# Side-chain replacements in a minibinder against a Rhodobacterales virulence factor domain-containing protein

Target sequence, possibly one domain of the full protein: MAQITLVYWRDIPAQIIAGKGRRGVKKPLPERFEQAIDRAAMKIGAKDSDAYLAEWRKVAAGEEPGDDAEAAEAVLARILSDYDTARLRALIANDGWEPPSS

Starting minibinder, 83 residues: GLTDLSPEELRQTFEWLAEFERKAEAILEMYKNGEIDNVVFIRLVSREYAFLVLNEKNSGARQAYKRVHDKYMAKFEAVKAAQ

Predicted complex (target, then binder):
């Protein structure tokens, strides 16, 4: 079992960390997530480093079966599936936040 | 401080610092070449810094990451002022 930590900018995922401490496996997400964060930050006028840095957060996301590397890959696959193009567009349109449930 | 880290943790910290510096230098070169604007420069360097500091509990390592970040923000401002 590996502990999972997710790094977000607002509600847009950016990085997966599987394992504890400095030895955890860190897995960045594909470029489309970075591009979504950049587009959302540009829309809200985040003009300096402090404004941009204030929106980063980490979230404890439970445990995942396997060793750290296996767990990171499984979580990556789920995030890629859950965050399709339409969802990322919706996040960008809502300034980096999940839209309200309809 | 850094003295609280094991030799392995220190080596790892210096590897991460070197990688951050390499990335920040490359981003600064892209800015100098007109490939990215000042807003994109700030976001790219700040993103790399955030990835390091959010997951770091050692105060010396956090300060070392901050020093690299601040160094490259200062270099960026100097380039911007010269344009």
């Amino acid at each position: 079992m590996a502990q999972i930590t997710l790094v977000y900018w607002r509600d847009i995922p950016a990085q997966i960390i599987a394992g504890k401490g400095r030895r955890g496996v860190k897995k960045p997400l594909p470029e489309r997530f970075e591009q979504a964060i950049d587009r959302a930050a540009m829309k809200i006028g985040a003009k300096d480093s402090d404004a941009y840095l204030a929106e980063w957060r980490k979230v404890a996301a439970g445990e995942e079966p396997g060793d750290d590397a296996e767990a990171a890959e499984a979580v990556l696959a789920r995030i890629l599936s859950d965050y399709d193009t339409a969802r990322l567009r919706a996040l960008i349109a809502n300034d980096g936040w999940e839209p309200p449930s309809s | 401080g850094l003295t609280d880290l094991s030799p392995e943790e220190l080596r790892q910290t210096f590897e991460w610092l070197a990688e951050f510096e390499r990335k920040a230098e490359a981003i600064l070169e892209m800015y100098k070449n007109g490939e990215i604007d000042n807003v994109v420069f700030i976001r790219l360097v700040s993103r790399e810094y955030a990835f390091l500091v959010l997951n770091e509990k050692n105060s010396g390592a956090r300060q070392a990451y901050k020093r690299v970040h601040d160094k490259y923000m200062a270099k960026f401002e100097a380039v911007k002022a010269a344009q």

The site on this virulence factor domain-containing protein combined a largely nonpolar patch (V7, A14, I17, Y52, L53 and W56), acidic helix residues (E34 and D38) and basic loop residues (R22, R23 and K47). The starting binder met it mainly through helix 2, while helix 1 and two loop residues gathered around target R22 and R23.

All structures and binding outcomes here were computed, so they are plausible estimates rather than measurements. Each mutant was made from the running best, initially the starting design, and compared with it.

## Mutant 1: E56M

What E56M did, basically, was sharply reduce predicted binding. Binder E56, in the loop after helix 2, had formed a salt bridge with target R22. With methionine there, the binder could not be placed reliably on the target. The neutral side chain could not balance the arginine's charge, suggesting that the salt bridge had been an important anchor. E56 stayed.

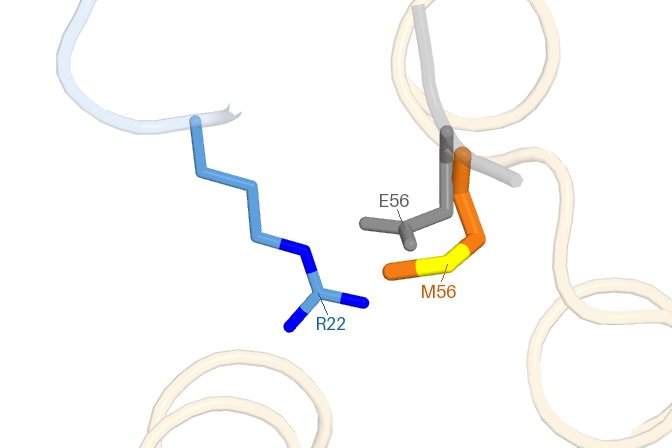
E56M beside target R22, with the old side chain gray, the new one orange and target residues blue. Throughout, dashed lines are the polar contacts of just the one model drawn; some don't hold up in repeat predictions, and the text doesn't count them.

## Mutant 2: Q12E

In silico, the Q12E mutant's affinity was on par with the running best. Binder Q12, in helix 1, had hydrogen-bonded to the backbone of target R22. Glutamate instead formed salt bridges with target R22 and R23 and rested against R23. The charges matched, but perhaps only compensated for the lost hydrogen bond. The replacement was not kept.

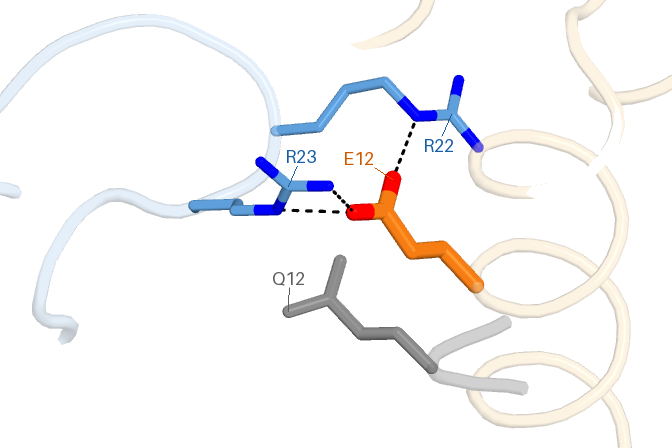
Q12E with target R22 and R23.

## Mutant 3: F51N

The predicted binding outlook for F51N was strongly negative. Binder F51, in helix 2, had nestled against target V7, A14, Q15 and W56, whereas the mutant had no dependable binding arrangement. Asparagine is small and polar, and probably could not cover this mostly nonpolar surface as the phenyl ring had. F51 was retained.

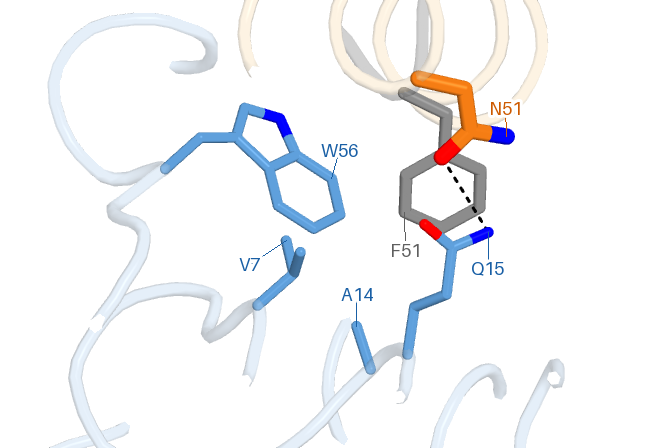
F51N with target V7, A14, Q15 and W56.

## Mutant 4: Q12R

Q12R yielded a binder expected to grip the target less firmly than the running best. The helix 1 glutamine had bonded to the backbone of target R22, but with arginine the complex was too uncertain to assign contacts. Since glutamate had been tolerated here, repulsion from target R22 and R23 was a plausible cause. Q12 stayed.

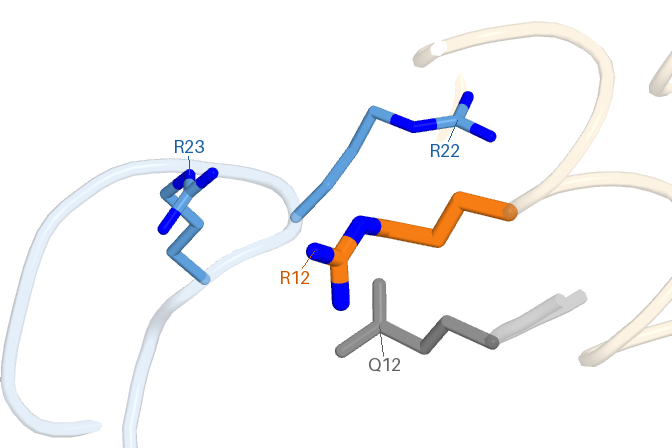
Q12R with target R22 and R23.

## Mutant 5: V40K

Set against the running best, the V40K mutant was predicted to bind tighter. Binder V40, in helix 2, had made no consistent contact with the target. Lysine formed a salt bridge with target D38, so its greater reach and positive charge probably put an idle position to use. V40K became the running best.

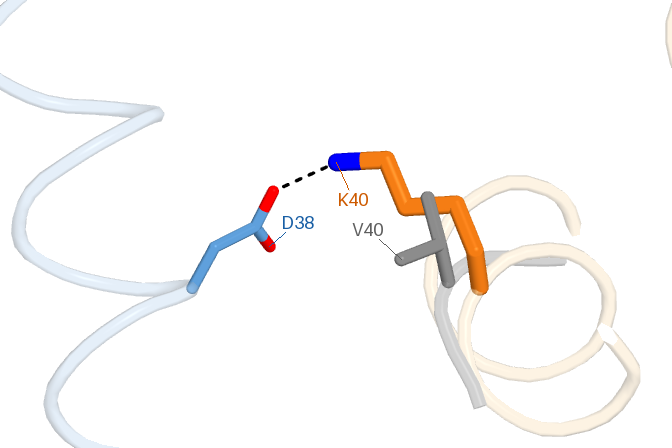
V40K with target D38.

## Mutant 6: E9Q

Following E9Q, the modelled complex showed essentially unchanged binding. At this helix 1 position, both glutamate and glutamine lay against target R22 and hydrogen-bonded to it through the binder backbone. Neither contact requires a charged side chain, which may explain the tolerance. E9 was retained.

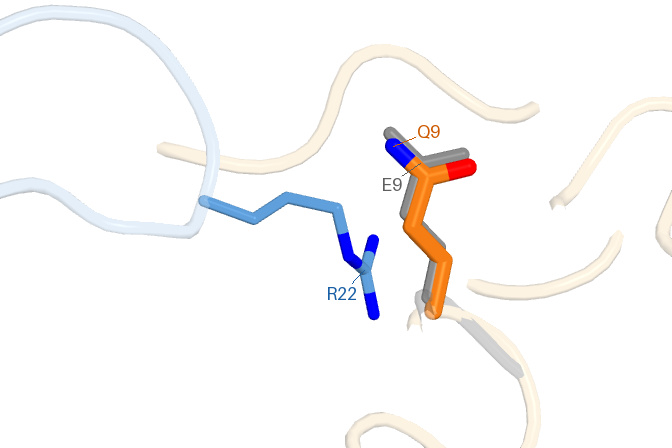
E9Q with target R22.

## Mutant 7: L5I

L5I basically left predicted binding as it was. Binder L5, in the loop before helix 1, had leaned on target R22, which isoleucine only grazed. Elsewhere, binder M73 gained a contact with target S49. These changes were either minor or offset each other, and L5I was not carried forward.

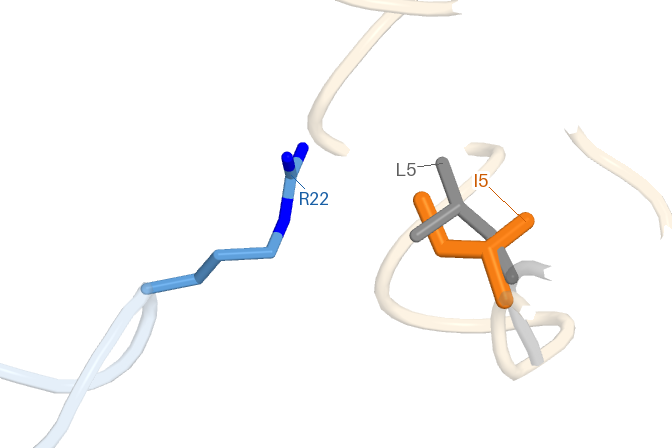
L5I with target R22.

## Mutant 8: Q12W

The computed affinity of the Q12W mutant was level with the running best. In that design, binder Q12 touched target R22 and hydrogen-bonded to both its backbone and its side chain. Tryptophan gave up those bonds and lay against target R22 and R23. Aromatic rings associate well with arginine, so this may have been an even trade. Q12 stayed.

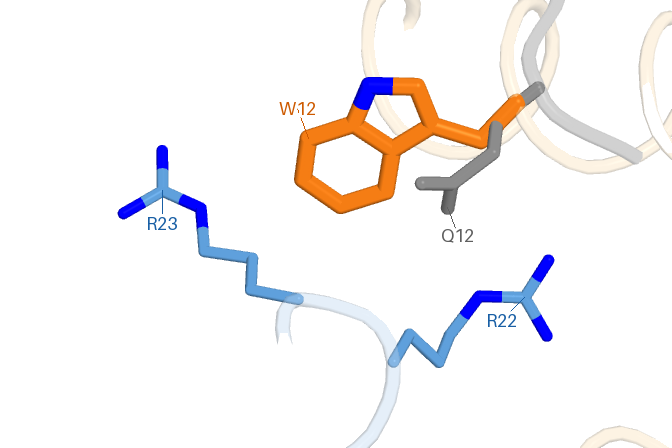
Q12W with target R22 and R23.

## Mutant 9: V39E

For V39E, the modelled binding outlook was positive. Binder V39, in helix 2, had only brushed target K47, while glutamate settled against it. Although the charges were complementary, no salt bridge appeared, so the gain may have come from a longer, polar side chain reaching the lysine. V39E joined V40K in the running best.

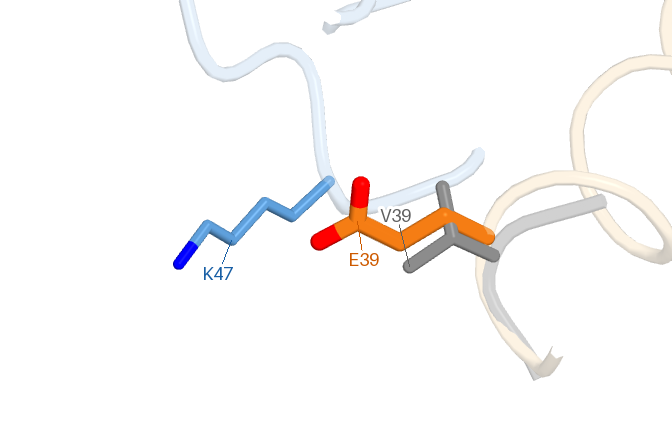
V39E with target K47.

## Mutant 10: Y49F

Y49F gave a binder predicted to hold the target about as firmly as the running best. Both rings at this helix 2 position rested on target L53, suggesting that the hydroxyl contributed little. A hydrogen bond from binder N55 to target K58 disappeared without evident cost. Y49 was retained.

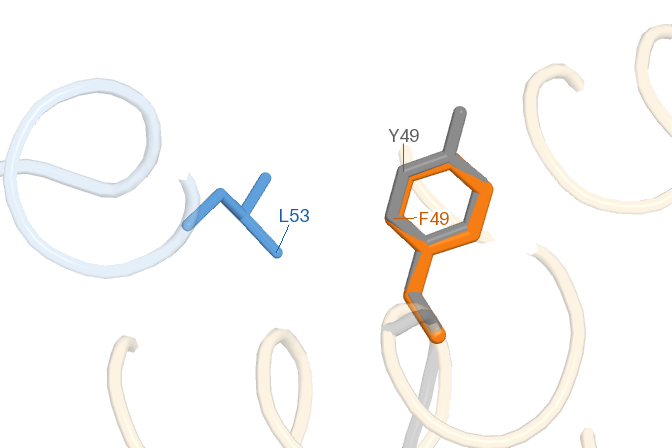
Y49F with target L53.

## Mutant 11: E39Q

The E39Q mutant and the running best were predicted to bind about the same. Glutamine preserved the contact between helix 2 and target K47 and added a hydrogen bond to that residue's backbone. Negative charge therefore seemed dispensable at binder position 39, where length and polarity were the shared features. The running best kept E39.

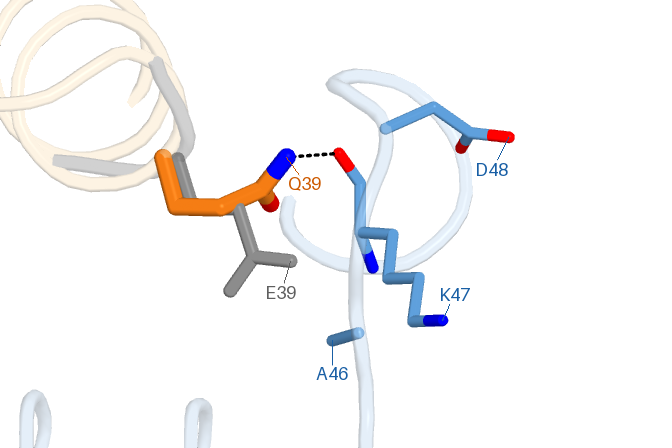
E39Q with target A46, K47 and D48.

## Mutant 12: L44K

Following L44K, the complex showed improved binding in the prediction. Binder L44, in helix 2, had scarcely reached target E34. Lysine formed a salt bridge with it, and neighbouring binder R43 gained close contact with target D38. A positive side chain probably suited this acidic stretch better than a hydrocarbon did. L44K was added to the running best.

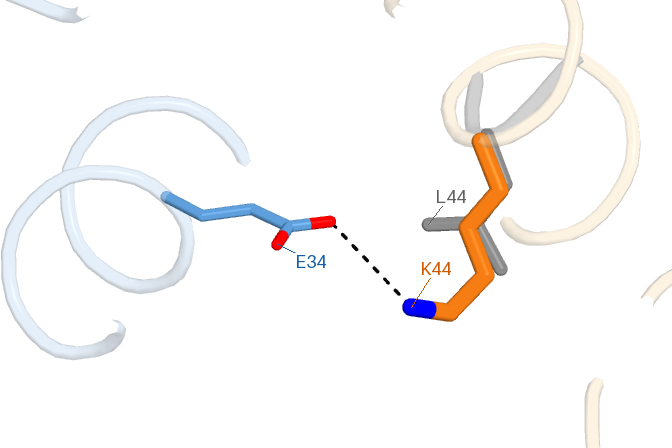
L44K with target E34.

## Mutant 13: I42Y

What I42Y did was greatly weaken predicted binding. Binder I42, in helix 2, had fitted against target D48 and S49. Tyrosine found no lasting contact, and the binder shifted on the target. Binder R43 and R47 gained salt bridges with target E34 and D38, respectively, and binder L54 met target K58. However, binder L5 and E9 no longer rested on target R22, and binder E39 left target K47. The ring was probably too bulky for the original fit, and I42 stayed.

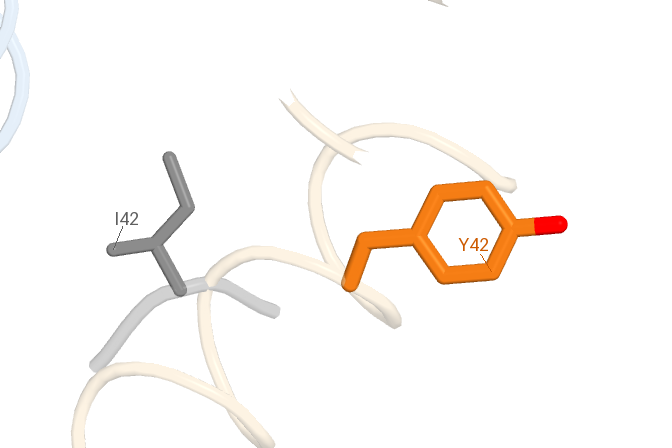
I42Y with the old binder laid onto the new pose and no target residue close enough to be drawn.

## Mutant 14: T13V

In silico, T13V had roughly the affinity of the running best. Binder T13, in helix 1, had hydrogen-bonded to target R22, whereas the similarly sized valine simply lay against it. Binder E8 gained a salt bridge with target R23, and binder W16 reached target K26. Meanwhile, binder L5 and E9 stopped leaning on target R22, and binder R47 lost its salt bridge with target E34. Gains and losses apparently balanced, and T13V was not kept.

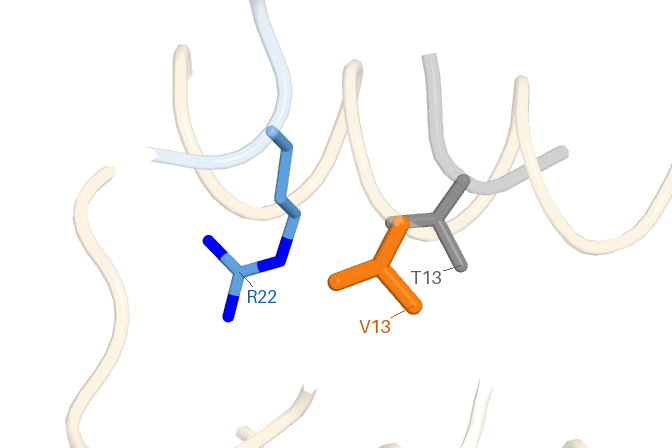
T13V with target R22.

## Mutant 15: T3E

The computed binding outlook for T3E was neutral. Neither threonine nor glutamate at this position in the binder's opening loop engaged the target consistently, so the added charge presumably had no partner. T3 was retained.

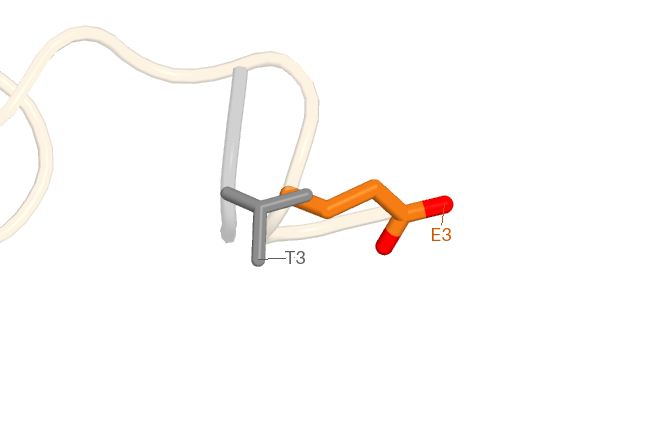
T3E, with no target residue near enough to be drawn.

## Mutant 16: R43E

R43E produced a binder expected to grip the target far less firmly than the running best. Binder R43, in helix 2, had formed a salt bridge with target D38 and lain against D38, M42 and Y52. Glutamate still touched target D38 and Y52 but brought negative charge close to target E34 and D38, probably turning attraction into repulsion. Binder E39 also moved from target K47 to A46. R43 stayed.

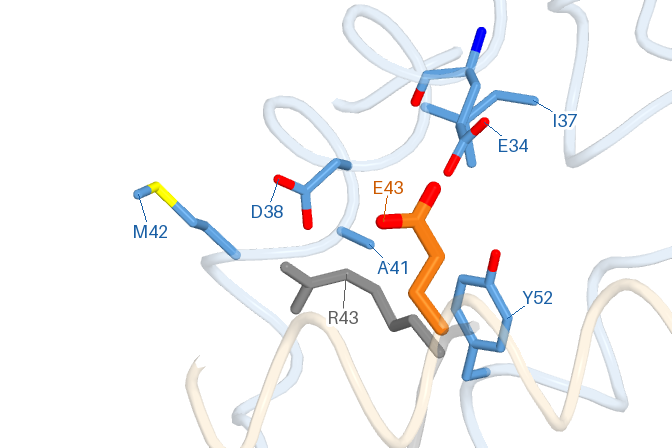
R43E with target E34, I37, D38, A41, M42 and Y52.

## Mutant 17: F51W

Compared with the running best, the F51W mutant was predicted to bind more weakly. Tryptophan kept this helix 2 position's contacts with target A14, Q15 and W56 but exchanged target V7 for P28. Binder N55 also lost contact with target I17. Together with F51N, this suggested that the patch favored a nonpolar ring of about phenylalanine's size. F51 was retained.

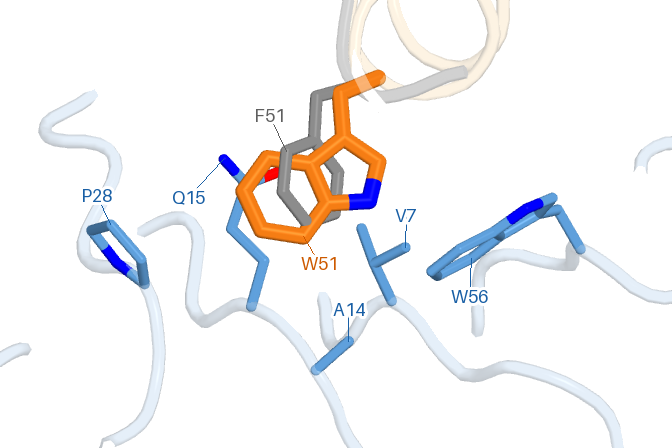
F51W with target V7, A14, Q15, P28 and W56.

## Mutant 18: A50W

Following A50W, the modelled complex showed severely impaired binding. Binder A50, in helix 2, had sat against target W56. Tryptophan touched both target L53 and W56, and binder L54 gained contact with target V7. However, binder R43 no longer lay against target D38 and M42, and binder L5 left target R22. The large ring probably disturbed the close seating that alanine allowed. A50 stayed.

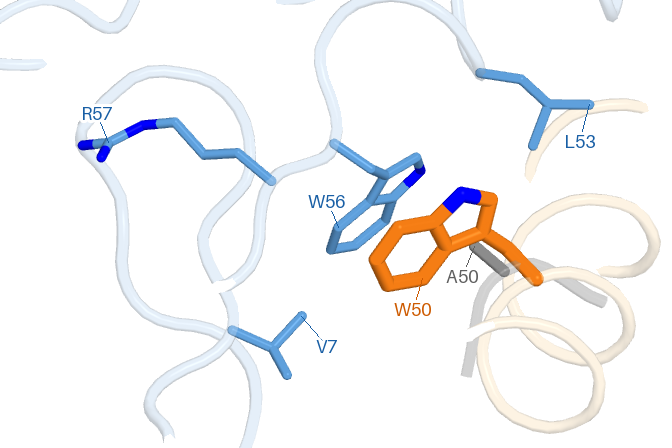
A50W with target V7, L53, W56 and R57.

## Final design: V39E, V40K and L44K

The overall best was mutant 12: GLTDLSPEELRQTFEWLAEFERKAEAILEMYKNGEIDNEKFIRKVSREYAFLVLNEKNSGARQAYKRVHDKYMAKFEAVKAAQ

It was predicted to bind far better than the starting design, with a confidently modelled interface. All three retained replacements exchanged a nonpolar helix 2 residue for a longer, charged one. Binder E39 still met target K47, and binder K44 paired with target E34. The salt bridge from binder K40 to target D38 was not among the consistent final contacts, leaving that lysine's eventual role uncertain.

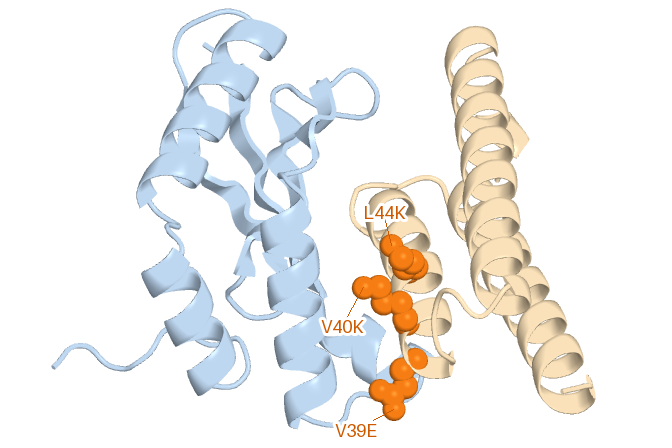
The whole final complex, with the target pale blue, the binder pale orange and side chains that differ from the start as orange spheres.

## What this target wants from a binder

The predictions favored positive side chains facing target E34 and D38. Binder R43, K44 and R47 supplied the final salt bridges there, and lysine at binder position 40 helped when introduced. Opposite target K47, glutamate and glutamine served about equally at binder position 39.

Along the rest of helix 2, the predictions favored a close fit: binder I42 against target D48 and S49, small A50 against target W56, and F51 on the patch around target V7 and A14. Either tyrosine or phenylalanine suited binder position 49. Binder S46 and H69 hydrogen-bonded to target S49, and binder L54 lay along target W56 and R57, but these positions were not varied.

Around target R22, the predictions favored keeping acidic binder E56, while binder positions 5, 9 and 13 tolerated conservative replacements and position 12 accepted glutamate or tryptophan. They argued against giving the binder arginine at 12, negative charge at 43, bulky rings at 42 or 50, or either a small polar residue or a larger ring at 51.